What makes a better minibinder for a DUF1080 protein

A site built from β-strands and loops poses a double chemical problem: backbone groups need hydrogen-bond partners once water is displaced, while oily and charged side chains need compatible neighbours. Here the target is a DUF1080 domain-containing protein from an unclassified Streptomyces, and the binder has 64 residues. All structures and binding effects below are computed, and only experiments could confirm them.

Target sequence: MDLTARVRLGGTDPDTGGALALLWRASSDGTDAYCLNIDPDLRVIRLVAKTNGSFDDGAALARVPALVRRGTTYPVRILTEGDRILVFLNGERIIDVTDTTYTNGHIGLNIFGGRAAYQDTYAREL

Starting binder: MELKQKDVEPIGDEFTVIPVPKGDKIILYIFDSDGKLLAKVEISKDDEVVIEVTKGEVKVYPYN

Predicted structure:
């Protein structure tokens, strides 16, 4: 699977908080999914296998320090080949992990506590 | 001390959009944190759109 998107936290409102995510191999309602969470307040990007709607930061598959800013659009790419997951931010590989929790499912968009914009979102099977 | 997102789940603050292709259209299914379907939005596959999600509201509009 090759998933690309241009993602942006916030809008014109300076009080916009929160974190955004991209989901893949998601259940039809998005409660079970791989979740790439981008949080400018914590200055981190996290990969979590979200289960029953629960996000467990303590069990993250990857946790990468990142200086991401609200109001800035970032190109993100998620590449999966079987159990291997690669994540690219601005063309740079920031995550390379192996996990077997999910095998198939939908693409998803997620916002937690704020406002997000998603542009040029494309997904294809490899 | 570590704060987990699950332990801080305000009602109505998390939304998920699942885009499903259907012919020449894409149906955006919009869910709350409990997996409850809140809305469906139909867009064309040829549309460039911005999906804005805020507390209690999801907006879909053309990217220009």

Each trial mutates the best design so far and is compared with it. Residues numbered above 64 belong to the target; lower numbers belong to the binder unless marked otherwise.

Trial 1. Q: Lys4, Gln5 and Asp7 make no lasting target contact. Is predicted binding lower or higher after K4R, Q5V and D7F? A: Higher, and these mutations are carried forward. Val5 and Phe7 form backbone hydrogen bonds with Tyr118 and Ala116, respectively. Both touch Leu109, and Phe7 also covers Ile111, Ala116 and Tyr118, while Arg4 only grazes the target. Strand pairing and buried oily surface probably help together.

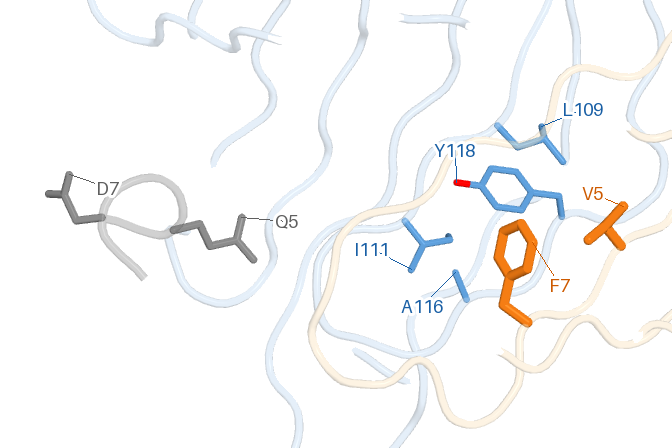
D7F and Q5V near Leu109, Ile111 and Tyr118, with the old binder overlaid on the new pose, old side chains gray, new ones orange and target residues blue. Dashes in these pictures mark polar contacts in a single prediction; some don't hold up in repeat predictions, and the text doesn't count them.

Trial 2. Q: Leu3 and Asp13 pair with the backbones of Thr121 and Gly113, and Glu9 brushes Arg115. Are L3S, E9F and D13Q tolerated without loss of affinity? A: No, predicted affinity falls steeply. Phe9 reaches Ile111 and Gly114, and Gln13 keeps its bond, but Ser3 loses Thr121. Val5 and Phe15 also lose hydrophobic contacts, so the costs apparently outweigh the gains.

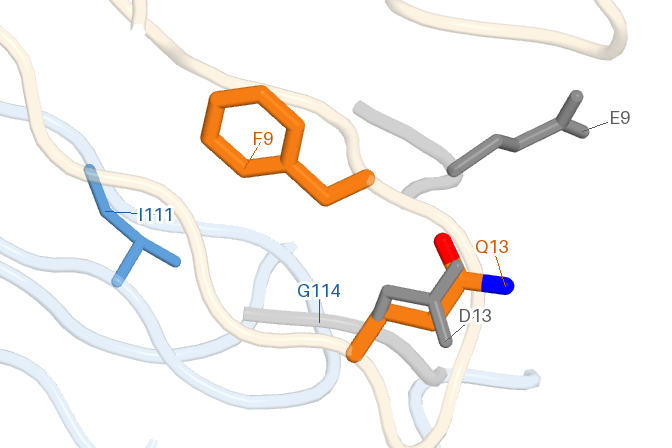
E9F and D13Q with Ile111 and Gly114, the old binder overlaid on the new pose.

Trial 3. Q: Phe7 and Phe15 both touch Ile111, Asp13 bonds to Gly113, and Ala39 has no steady partner. Does binding go down after F7Y, D13N, F15Y and A39K? A: No, it is predicted to stay about level. Tyr7 moves to Ala117, and Tyr15 keeps only its backbone bonds. New contacts from Val8 to Ala116 and Tyr118 may compensate.

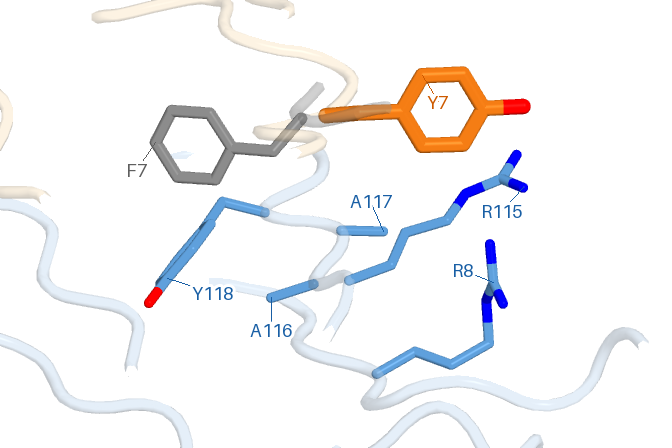
F7Y near Ala116, Ala117 and Tyr118, the old binder overlaid on the new pose.

Trial 4. Q: Val5 and Val17 rest against Leu109, while Arg4 skims Tyr118 and Asp120, and Gly12 skims Gly113. Is predicted binding lower or higher after R4F, V5I, G12N and V17S? A: Much lower. The variant cannot be placed reliably on the target, so contacts cannot explain the drop. Polar serine beside oily Leu109 is one suspect.

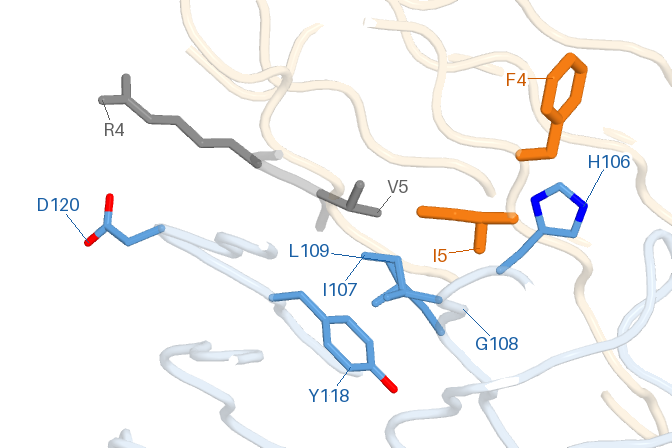
R4F and V5I near Leu109, Tyr118 and Asp120, the variant overlaid on the earlier pose.

Trial 5. Q: Val5 touches Leu109, Glu9 brushes Arg115, Thr16 hydrogen-bonds to Asn110, and Ile18 meets His106. Are V5M, E9W, T16S and I18M tolerated? A: No, modelled affinity is lost. Trp9 reaches Ile111, Ser16 keeps its bond, and Met18 shifts to target Asp29, Gly30 and Gly108. However, Met5 leaves Leu109 and Phe7 leaves Ile111, suggesting disturbed hydrophobic packing.

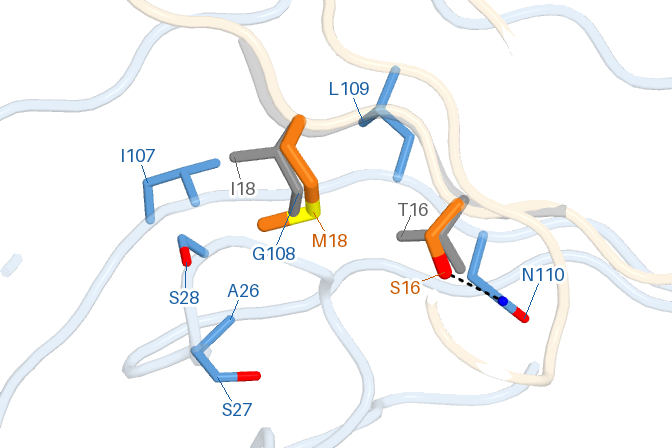
I18M and T16S near Gly108, Leu109 and Asn110.

Trial 6. Q: Val5 and Val17 touch Leu109, and Glu9 brushes Arg115. Glu14 forms a salt bridge with target Lys50 and a hydrogen bond with Asn110. Does binding fall after V5Q, E9D, E14L and V17F? A: Yes, it is predicted to fall. Asp9 and Phe17 reach Ile111, but Leu14 cannot make either polar interaction, and Gln5 loses its packing and backbone pairing. These losses probably dominate.

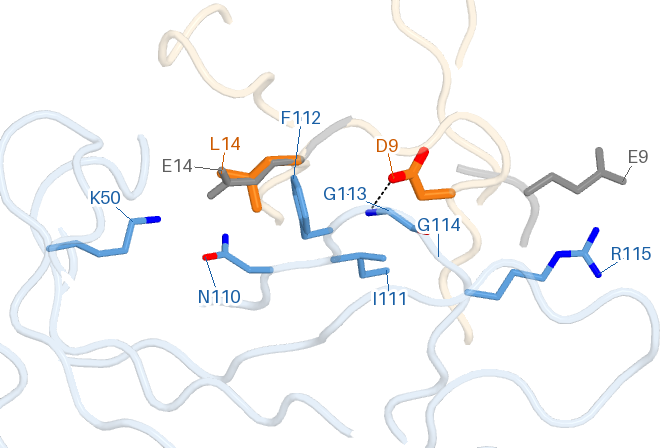
E9D and E14L near target Lys50, Asn110, Ile111 and Gly113.

Trial 7. Q: Leu3 pairs with Thr121, Pro10 has no steady partner, Phe15 lies against Ile111, and Pro19 against Ile107. Is predicted binding lower or higher after L3K, P10L, F15M and P19G? A: Much higher, and this becomes the best design so far. The binder shifts: Leu10 takes Phe7's place against Leu109, Ile111 and Tyr118 and pairs with Ala116. Gly19 pairs with Ile107, while Lys3, Val5 and Lys6 pair with Ala123, Thr121 and Asp120. Met15 keeps the old contacts. Proline lacks a backbone NH, so removing it plausibly extends strand pairing, though no mutation is tested alone.

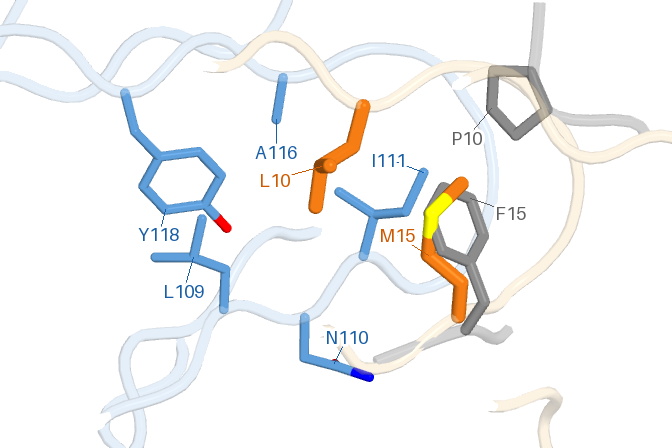
P10L and F15M near Leu109, Ile111 and Tyr118, the old binder overlaid on the new pose.

Trial 8. Q: Met1 grazes the target's C-terminal end, Val8 touches Leu109 and pairs with Tyr118, and Glu14 now rests on Phe112. Do M1R, V8Y and E14H preserve affinity? A: No, predicted affinity drops. The new residues keep the same partners, so contacts explain little. Tyrosine may be too bulky beside Leu109.

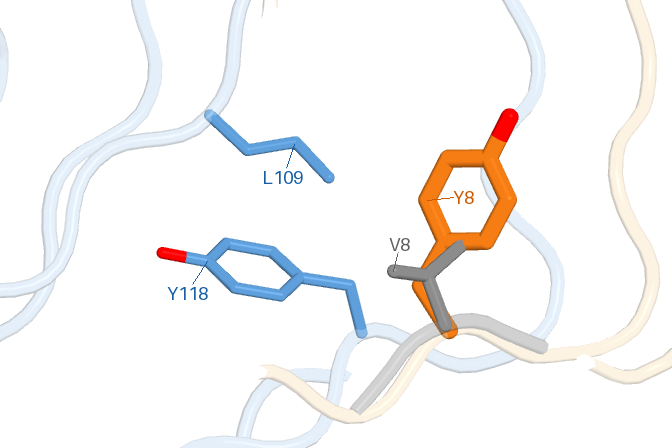
V8Y beside Leu109 and Tyr118.

Trial 9. Q: Glu2 lies loosely near Tyr122, Ile11 touches Arg115, and Val20 touches His106. Does binding go down after E2R, I11V and V20I? A: No, computed binding stays roughly level. Arg2 settles against Tyr122, and the other two keep their partners, as might be expected of conservative swaps.

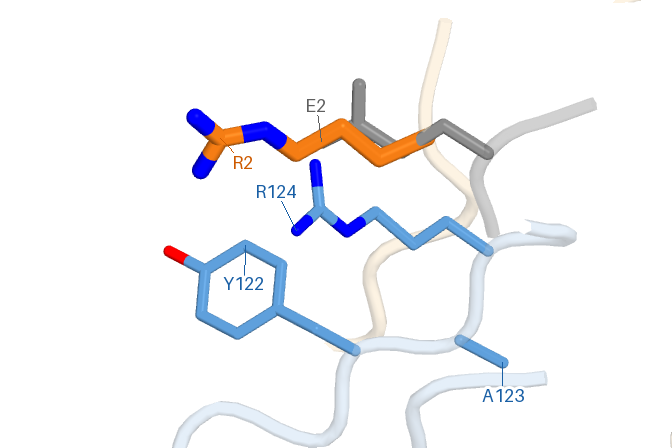
E2R beside Tyr122, Ala123 and Arg124.

Trial 10. Q: Glu2 skims Ala123, Gly12 pairs with Gly114, and Gly35 grazes target Asp29 and Thr31. Is predicted binding lower or higher after E2Y, G12A and G35Y? A: Neither; essentially the same. Tyr2 meets Ala123, Ala12 keeps its pairing, and Tyr35 hydrogen-bonds to target Lys50. Losing the Lys3 bond to Ala123 and Met15 packing against Ile111 may cancel the gains.

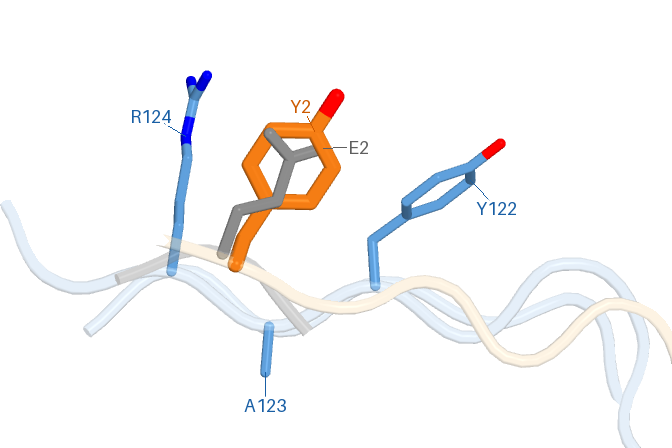
E2Y beside Tyr122, Ala123 and Arg124.

Trial 11. Q: Lys6 pairs with Asp120, Ile11 touches Arg115, and Thr16 bonds to Asn110. Are K6H, I11S and T16W tolerated? A: Yes, with predicted affinity about unchanged. His6 adds a hydrogen bond to Asp120, and Trp16 spreads over target Leu23, Gly30, Thr31 and Asn110. Looser contact at Ser11 and the lost threonine bond may offset this.

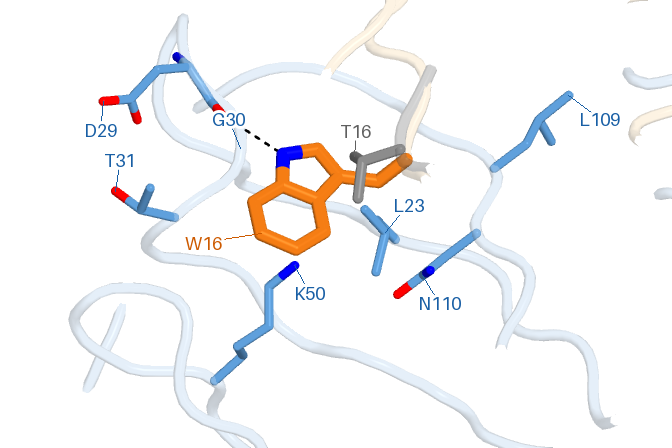
T16W among target Leu23, Asp29, Gly30, Thr31 and Asn110.

Trial 12. Q: Phe7 lies on Ala117 and Gln119, Val8 on Leu109, and Met15 on Ile111. Does binding weaken after F7Y, V8I and M15F? A: No, modelled binding holds about steady. That packing persists, Tyr7 adds a hydrogen bond to target Arg8, and Phe15 loses one to Asn110. These positions seem to accept chemically similar replacements.

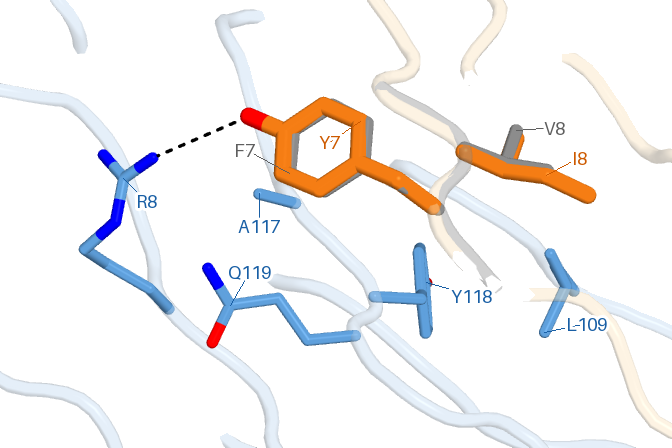
V8I and F7Y near target Arg8, Leu109, Ala117 and Gln119.

Trial 13. Q: Phe7 covers Ala117 and Gln119, Val8 touches Leu109, and Gly12 pairs with Gly114. Is predicted binding lower or higher after F7S, V8L and G12T? A: Much lower. Backbone bonds survive, but Ser7, Leu8 and Met15 all lose their packing. Pairing alone appears insufficient, and branched threonine may also strain the loop.

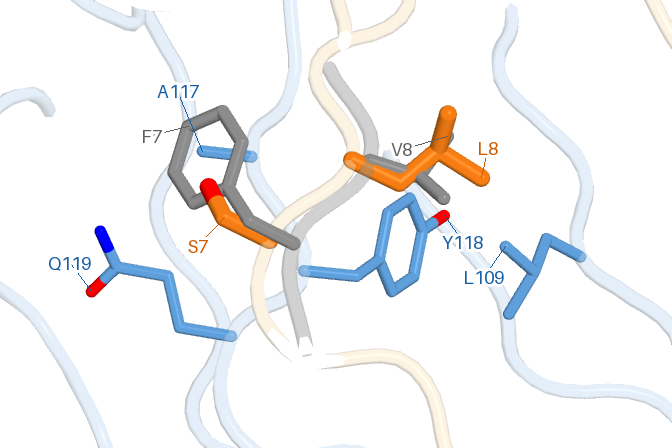
V8L and F7S near Leu109, Ala117, Tyr118 and Gln119.

Trial 14. Q: Glu2 skims Ala123, Glu9 touches Arg115 and Ala117, and Val17 pairs with Leu109. Are E2M, E9Q and V17L tolerated? A: Yes, computed affinity is essentially unchanged. Met2 reaches Ile107 and Ala123, Gln9 retains Arg115, and Leu17 stays paired. Leu10 loses contact with Leu109, perhaps balancing the additions.

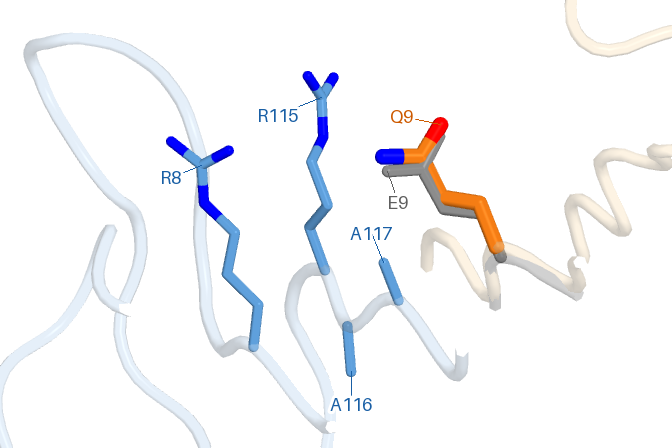
E9Q near Arg115, Ala116 and Ala117.

Trial 15. Q: Lys6 and Gly12 pair with Asp120 and Gly114, Leu10 sits among Leu109, Ile111 and Tyr118, and Glu14 touches Phe112. Does binding go down after K6A, L10M, G12L and E14R? A: Yes, predicted binding drops sharply. Ala6 loses its backbone bond, but the others keep their partners, so contacts explain this only partly. Added bulk at position 12 or reversed charge at 14 may contribute.

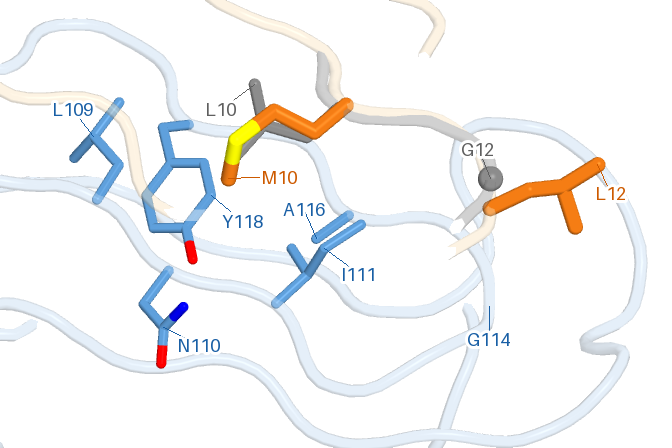
L10M and G12L near Leu109, Ile111, Gly114 and Tyr118.

Trial 16. Q: Lys6 pairs with Asp120, Glu14 touches Phe112, Met15 touches Ile111, and Ile18 meets target Gly30 and His106. Is predicted binding lower or higher after K6F, E14N, M15Q and I18T? A: Much lower. Phe6 gains Ile107 and Thr121, and Thr18 bonds to target Ser28, but Lys3, Arg4 and Val5 lose their contacts. Asn14 and Gln15 also lose packing. A loosened first strand and poorer cover for Ile111 are plausible causes.

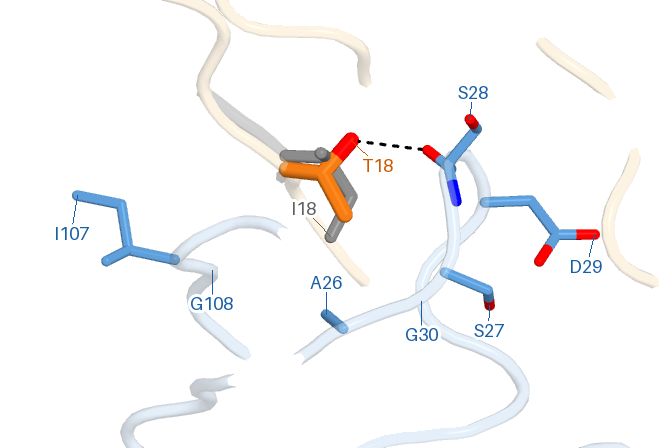
I18T near target Ser28, Asp29 and Gly30.

Trial 17. Q: Lys6 pairs with Asp120, Phe7 covers Ala117 and Gln119, and Phe31 touches target Ser28 and Asp29. Are K6E, F7E and F31L tolerated? A: No, predicted affinity is lost. Glu6 stays paired but puts negative charge beside Asp120, Glu7 loses Ala117, and Leu31 loses target Ser28. Repulsion and reduced packing probably both contribute.

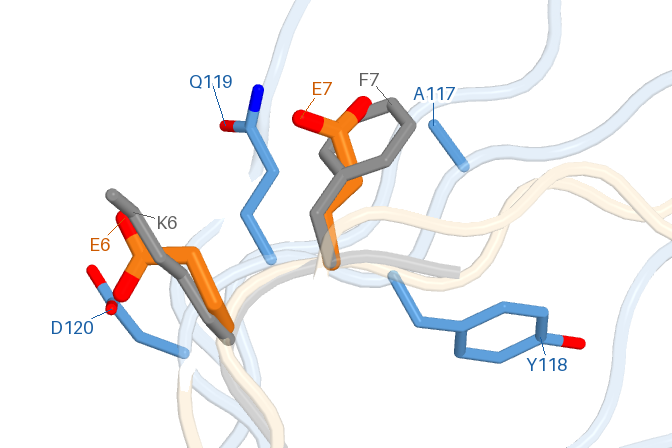
F7E and K6E near Ala117, Gln119 and Asp120.

The best design overall comes from trial 7 and is predicted to bind far better than the start. It carries K4R, Q5V and D7F together with L3K, P10L, F15M and P19G.

Final binder: MEKRVKFVELIGDEMTVIGVPKGDKIILYIFDSDGKLLAKVEISKDDEVVIEVTKGEVKVYPYN

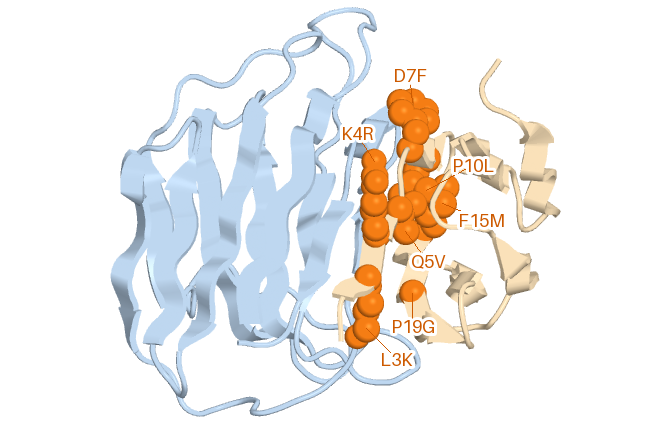
The final complex, with the target pale blue, the binder pale orange and side chains that differ from the start as orange spheres.

The predictions favor a binder that pairs its backbone with two stretches of the target: positions 3 to 12 run from Ala123 to Gly114, and positions 15, 17 and 19 run from Ile111 to Ile107. Because mutations always come in groups, individual side-chain preferences remain inferences.

The patch formed by Leu109, Ile111 and Tyr118 appears to want leucine at 10, valine or isoleucine at 8, and methionine or phenylalanine at 15. Around it, the predictions favor lysine or histidine at 6, an aromatic ring at 7, glycine or alanine at 12, glutamate at 14, and valine or leucine at 17. Extra contacts at 2, 16 and 35 bring no clear net gain. The predictions argue against proline at 10 and 19, negative charge facing Asp120, anything larger than alanine at 12, and small or strongly polar side chains where hydrophobic ones cover the target.